# Designing a minibinder against a Clostridium CarD family regulator

The target is a CarD family transcriptional regulator from Clostridium, or possibly one domain of it. Its site combines exposed strands with lysine-rich loops.

Target sequence: MFKVDDYIIYGGSGVCKIVDICPSPLKSGDKEKQYYKLKQIYEGKSIIYTPIDNHKIMMRKVISEQETNELIDHINIIESTFFDDNRSREEECKAAIHTHDCKELMKVCRGLHLIKEKQLEDGKKLSSMDNRYLKAAKELLLGEFSISLNKSKEQVEQLIIDRAKYNHN

Starting 67-residue minibinder: EDLDVEDVIIEKASKLLKKAKENDEDDDEYEAKFTVKENGKIGTYRVRIIIDDDYPIILYYERIDKQ

The binder's third strand pairs with the target strand bearing Ile47 and Tyr49, while its first helix faces target Lys37 and the loop containing Pro25, Leu26 and Lys27. Every structure and outcome here is computed, not measured. Each trial modifies the best design so far and is compared with it.

## Trial 1

With p.Glu6Arg/p.Glu11Tyr, predicted affinity falls sharply. Both helix glutamates had formed salt bridges, Glu6 with target Lys37 and Glu11 with target Lys27. Losing both may explain why no reliable complex emerges.

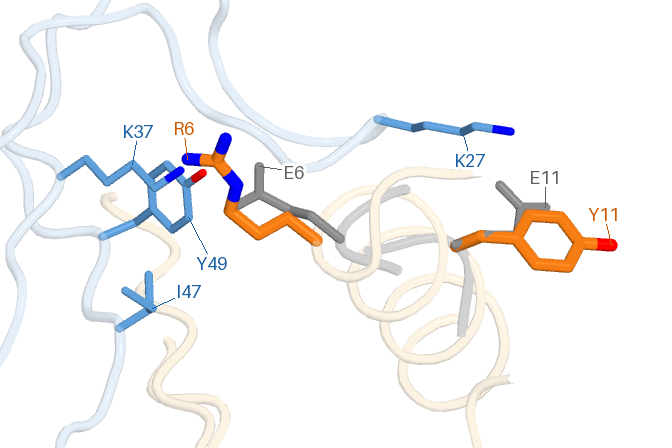
The p.Glu6Arg/p.Glu11Tyr swaps overlaid on the earlier pose, with old side chains gray, new ones orange, and target residues, including Lys27 and Lys37, blue. Throughout, dashed lines are the polar contacts of just the one model drawn; the text counts only contacts that most of the models share.

## Trial 2

The combination p.Glu6Ala/p.Pro56Arg/p.Tyr60Glu/p.Glu62Arg ranks lower. The binder repositions: Ala6 loses target Lys37 and Tyr49, Glu60 gives up target Ile48, and Arg62 finds no lasting partner. Arg56 meets target Thr50 instead of Lys33 and Pro51. Binder Asp7 takes over the Lys37 bridge, and no single swap can be blamed.

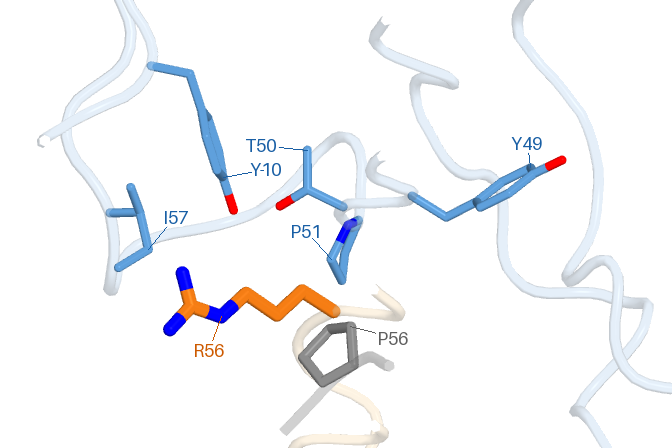
The p.Pro56Arg swap near target Thr50 and Pro51, with the old binder overlaid on the new pose.

## Trial 3

The calculation strongly disfavors p.Glu11Arg/p.Ala13Pro and yields no dependable pose. Arginine puts a positive charge where Glu11 paired with target Lys27. Proline, replacing an alanine that grazed target Leu26, may distort the helix.

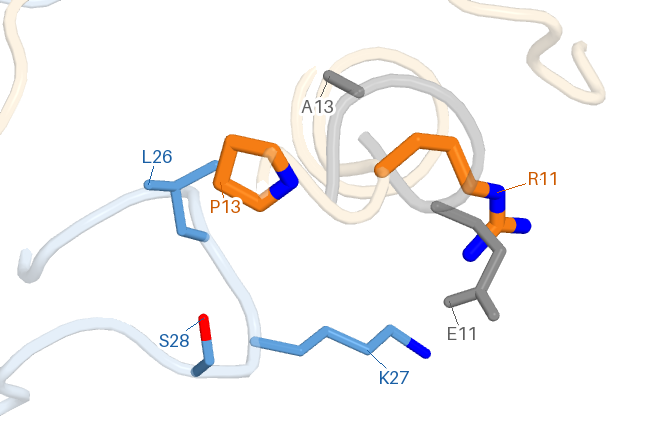
The p.Glu11Arg/p.Ala13Pro swaps beside target Leu26, Lys27 and Ser28.

## Trial 4

On its own, p.Glu62Arg ranks higher and is carried forward. Like the glutamate, this third-strand arginine rests against target Gly44 and Ser46, but it lacks the hydrogen bond to Ser46. The contacts do not explain the gain.

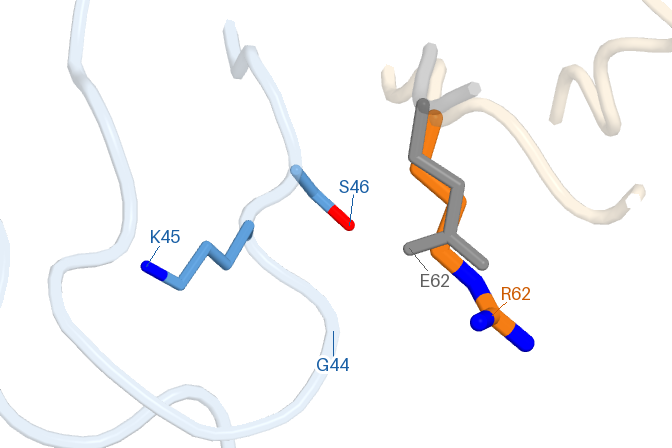
The p.Glu62Arg swap beside target Gly44, Lys45 and Ser46.

## Trial 5

The swap p.Glu6Tyr underperforms badly in silico, leaving the pose uncertain. Glu6 had bridged to target Lys37 and hydrogen-bonded to target Tyr49. A bulky, neutral ring probably cannot serve both partners.

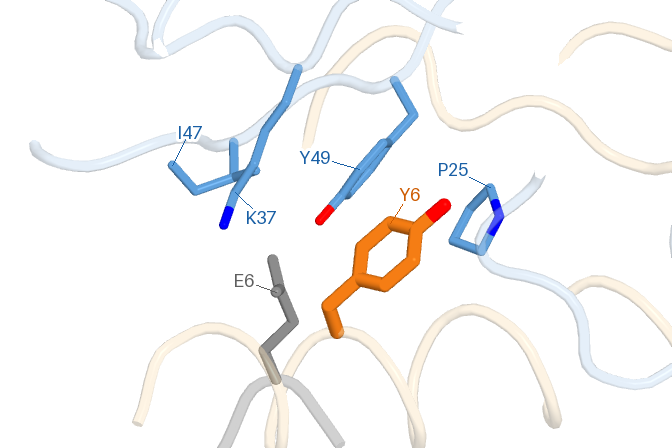
The p.Glu6Tyr swap near target Lys37, Ile47 and Tyr49.

## Trial 6

Predicted affinity falls steeply with p.Ile50Lys/p.Tyr61Met, and no trustworthy complex forms. Binder Tyr61 had lain against target Ile47 and paired with its backbone. Ile50, in the second strand, had no persistent target partner, so lysine there might instead disturb the binder's fold.

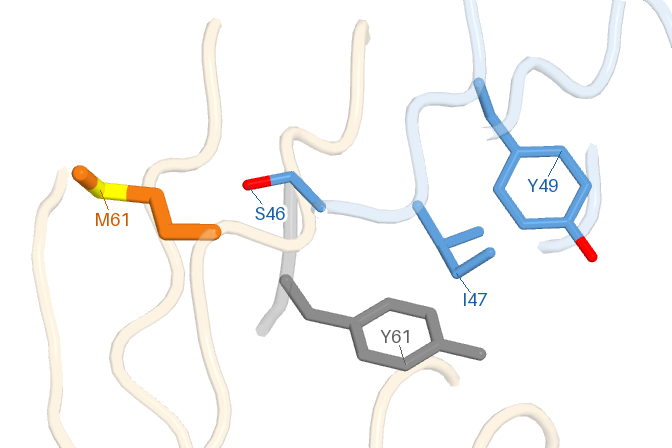
The p.Tyr61Met swap overlaid on the earlier pose near target Ile47 and Tyr49.

## Trial 7

The set p.Glu6Arg/p.Ala13Val/p.Ile57Met/p.Tyr60Arg ranks about level and is not kept. Arg6 retains target Tyr49 but loses the Lys37 bridge. Val13 and Met57 sit more closely against target Leu26 and Pro51, respectively. Arg60 hydrogen-bonds to target Ser13, Gln40 and Ser46, whereas tyrosine touched Tyr10 and Ile48. These gains may offset the lost bridge.

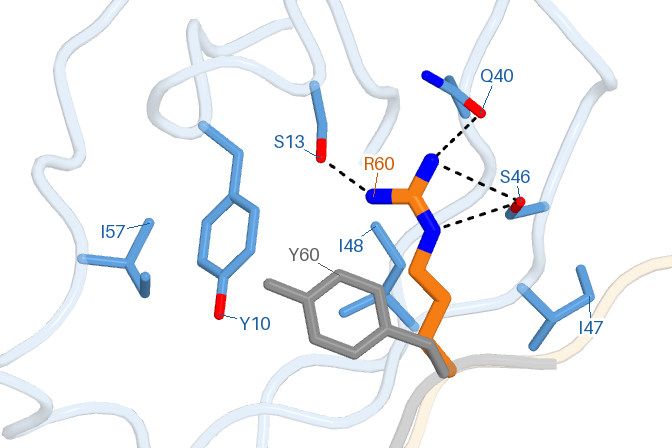
The p.Tyr60Arg swap among target Ser13, Gln40, Ser46 and Ile48.

## Trial 8

Alone, p.Glu6Arg ranks far lower. Arginine loses the target Tyr49 contacts and places positive charge beside target Lys37. Repulsion replacing attraction is a likely cause, which suggests that the accompanying swaps compensated in trial 7.

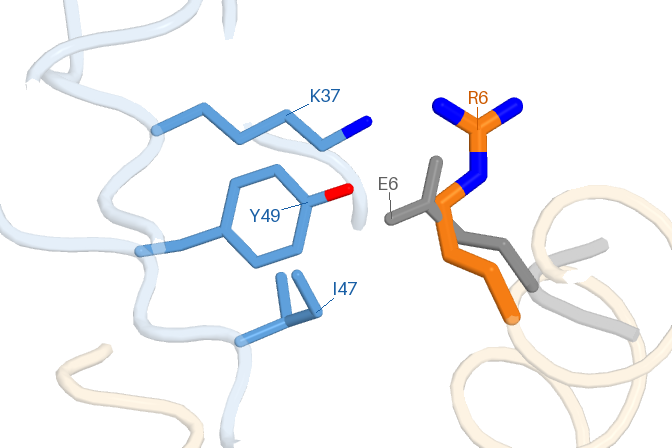
The p.Glu6Arg swap near target Lys37 and Tyr49.

## Trial 9

The swap p.Ile10Gln is expected to hurt. On the helix, Ile10 had covered target Pro25 and Leu26. Glutamine keeps Pro25 and hydrogen-bonds to target Tyr49 but loses Leu26, suggesting that this patch prefers a nonpolar partner.

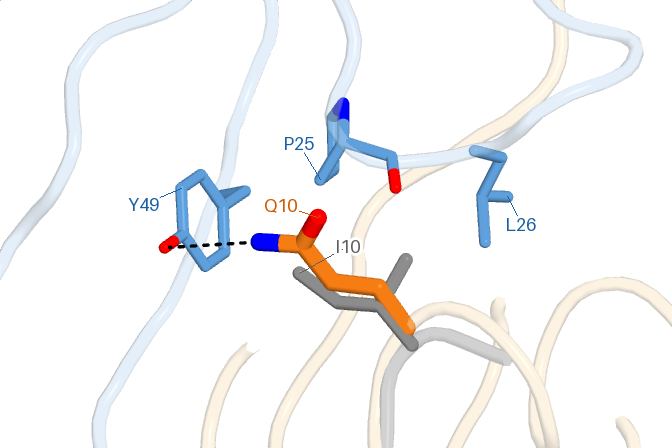
The p.Ile10Gln swap near target Pro25, Leu26 and Tyr49.

## Trial 10

With p.Tyr61Met/p.Arg62Leu, predicted affinity is essentially unchanged, and the pair is dropped. Both residues largely disengage, and the backbone pairing with target Ile47 and Tyr49 breaks. The binder resettles, with its Tyr55 on target Lys33 and its Ile57 on target Thr50, perhaps recovering the loss.

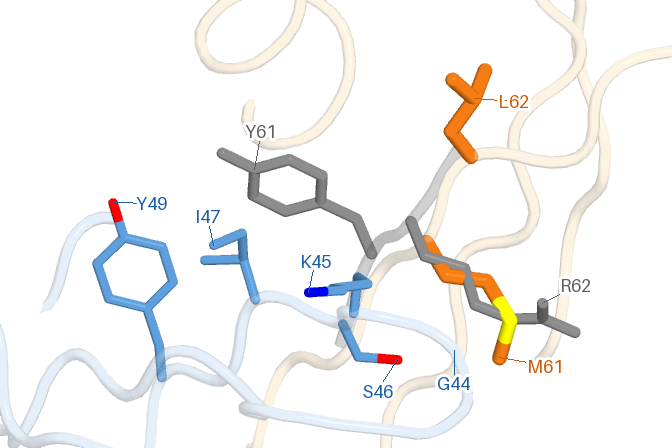
The p.Tyr61Met/p.Arg62Leu swaps near target Gly44, Ser46 and Ile47.

## Trial 11

The pair p.Ile50Tyr/p.Leu59His ranks much the same and is set aside. Tyr50, like isoleucine, stays clear of the target. His59 touches target Ile48 rather than pairing with Tyr49. The binder moves, again trading strand pairing for contacts with target Lys33 and Thr50.

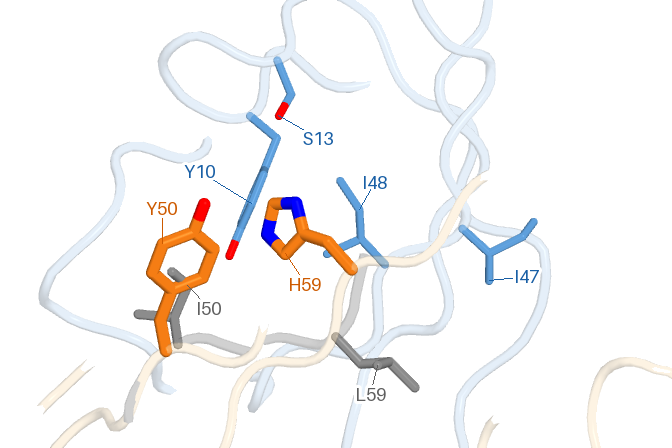
The p.Ile50Tyr/p.Leu59His swaps near target Ile47 and Ile48, with the old binder overlaid on the new pose.

## Trial 12

The swap p.Pro56Lys is strongly disfavored by the calculation. This third-strand proline only brushed target Tyr35. Lysine reaches target Ile57 in a displaced binder whose helix loses target Tyr49 and Pro25. Positive charge may be unwelcome near the target's lysines, consistent with arginine here in trial 2.

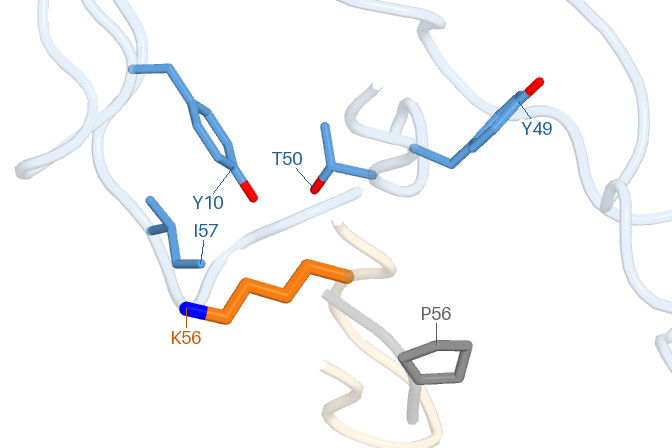
The p.Pro56Lys swap near target Thr50 and Ile57, with the old binder overlaid on the new pose.

## Trial 13

The swap p.Asp27Ser is neutral in silico and is not retained. Neither side chain at this binder loop position engages the target, which fits the result.

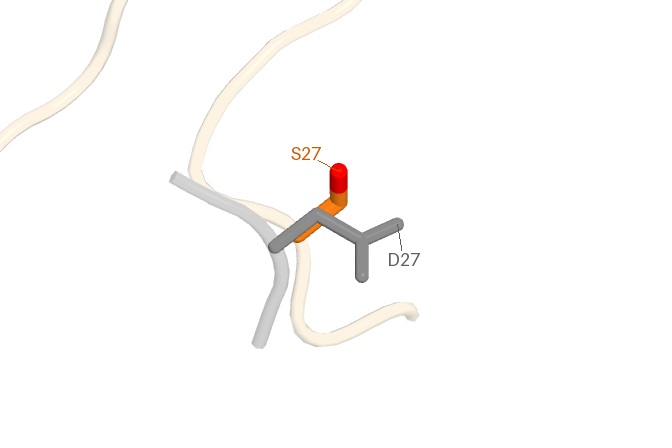
The p.Asp27Ser swap, with no target residue close enough to draw.

## Trial 14

The pair p.Pro56Asn/p.Tyr60Ala outperforms the best design so far in silico and replaces it. Asn56 settles against target Pro51 and Asn54, where proline had only slight contact with Tyr35. Ala60 gives up the ring's packing against target Tyr10 and Ile48. A compact, neutral amide may suit position 56, but neither swap is isolated.

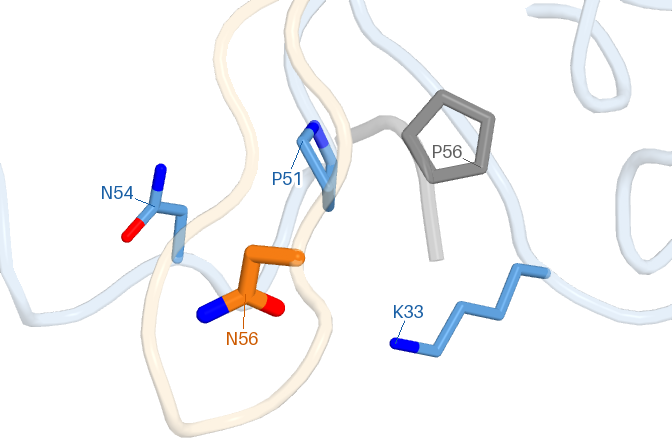
The p.Pro56Asn swap near target Lys33, Pro51 and Asn54, with the old binder overlaid on the new pose.

## Trial 15

With p.Asp52Glu/p.Tyr61Lys, the design ranks much lower. Second-strand Glu52 only skims target Lys56, against which aspartate had rested. Lys61 leaves target Ile47 for Gly44, and the shifted binder loses its Glu6 contacts with target Tyr49. Strand pairing was also lost harmlessly in trial 10, so that alone seems an incomplete explanation.

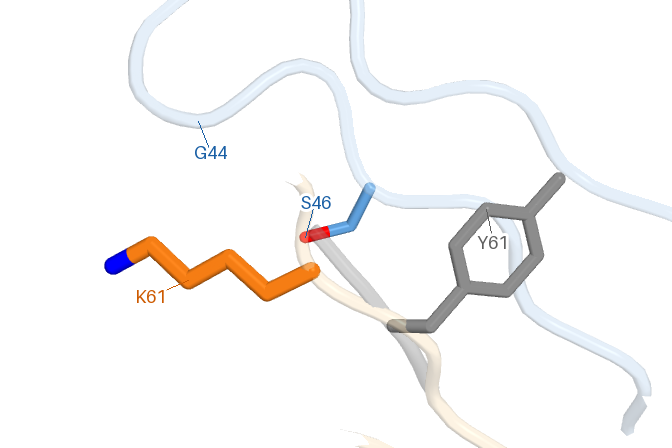
The p.Tyr61Lys swap near target Gly44 and Ser46, with the old binder overlaid on the new pose.

## Trial 16

The swap p.Ser14Tyr leaves predicted affinity about the same and is not adopted. The helix serine had hydrogen-bonded to the backbone of target Lys27. Tyrosine instead lies against target Lys27 and Ser28, apparently an even exchange.

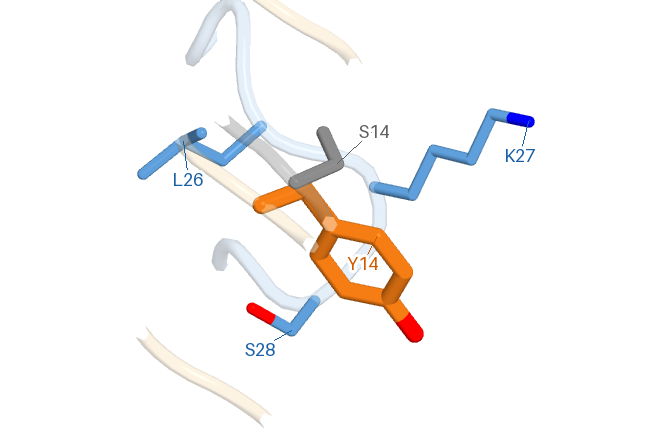
The p.Ser14Tyr swap beside target Leu26, Lys27 and Ser28.

## Trial 17

The calculation is indifferent to p.Asp52Leu, so aspartate stays. Leucine keeps contact with target Lys56 and adds a backbone hydrogen bond to it, but binder Asp54 loses its bridge to that lysine. The effects may cancel.

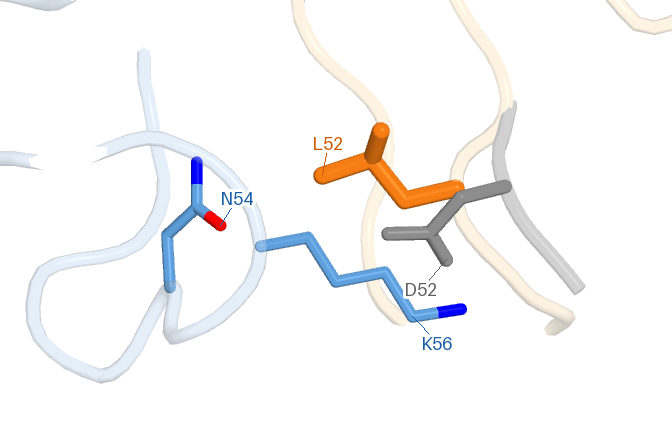
The p.Asp52Leu swap near target Asn54 and Lys56.

## Trial 18

The swap p.Ile57Val ranks about equally and is not kept. Both third-strand residues hydrogen-bond to target Tyr35 through their backbone, an interaction that should survive a shorter side chain.

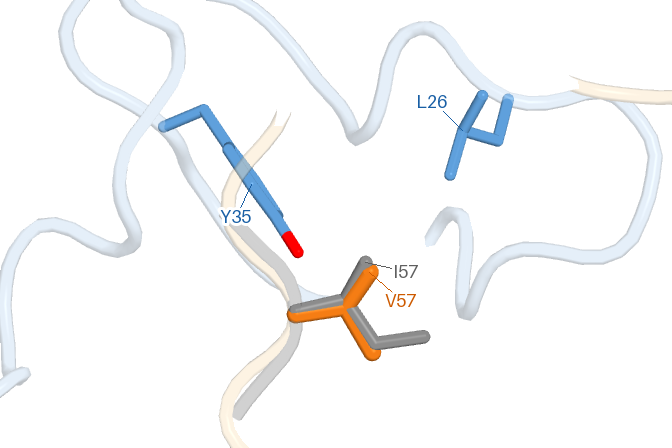
The p.Ile57Val swap near target Leu26 and Tyr35.

## Trial 19

Predicted affinity rises with p.Asp2Asn/p.Val8Lys/p.Ser14Glu/p.Asp52Leu, and all four are kept. Positions 2 and 8 remain outside the interface. Glu14 preserves serine's bond to the target Lys27 backbone, adds hydrogen bonds to target Ser28, and touches target Leu26. Leu52 meets target Pro51 as well as Lys56, whose salt bridge passes from binder Asp54 to Asp28. Since Leu52 alone was neutral, Glu14 is a plausible but unproven contributor.

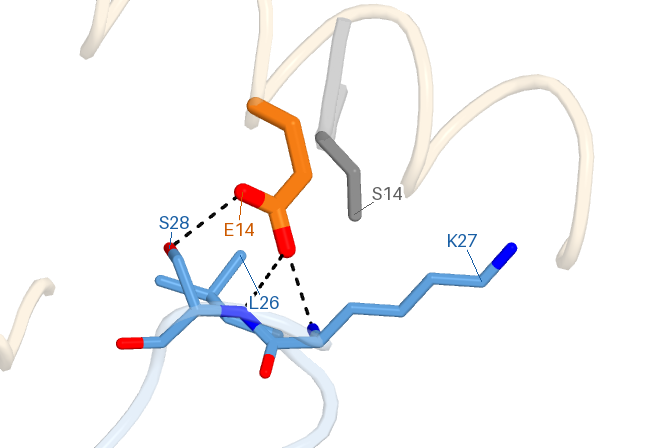
The p.Ser14Glu swap beside target Leu26, Lys27 and Ser28.

## What the target wants from a binder

The overall best design comes from trial 19 and also carries the swaps from trials 4 and 14. It ranks far higher than the start, with a confidently predicted interface.

Final sequence: ENLDVEDKIIEKAEKLLKKAKENDEDDDEYEAKFTVKENGKIGTYRVRIIILDDYNIILAYRRIDKQ

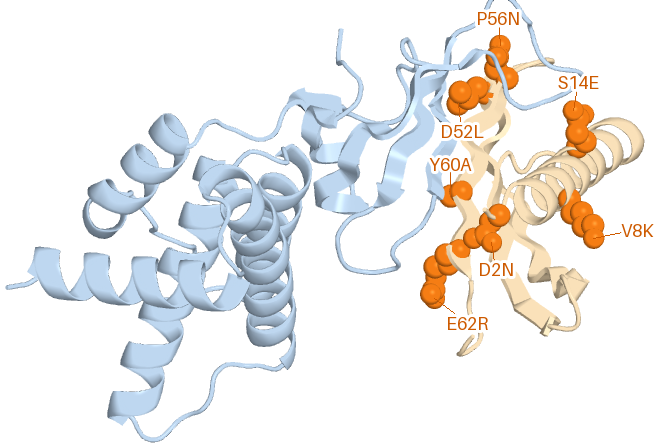
The final complex, with the target pale blue, the binder pale orange, and side chains differing from the start as orange spheres.

On the binder's helix, the predictions favor glutamate at position 6 for target Lys37 and Tyr49, and a nonpolar residue at 10 for target Pro25 and Leu26. Glutamate at 14 fits the adjoining target loop, although its benefit is not isolated.

Along the third strand, binder Leu59 and Tyr61 pair with target Tyr49 and Ile47, and isoleucine or valine serves at 57. The calculation favors arginine over glutamate at 62 and, as a pair, asparagine at 56 with alanine at 60. Binder Asp28, Ile50 and Leu52 gather around target Lys56.

The predictions argue against arginine or tyrosine alone at binder position 6, glutamine at 10 and lysine at 56. Replacing Glu11, or introducing proline at 13 or lysine at 50 or 61, is suspect only from combined swaps. Above all, they discourage positive charge facing the target's lysines.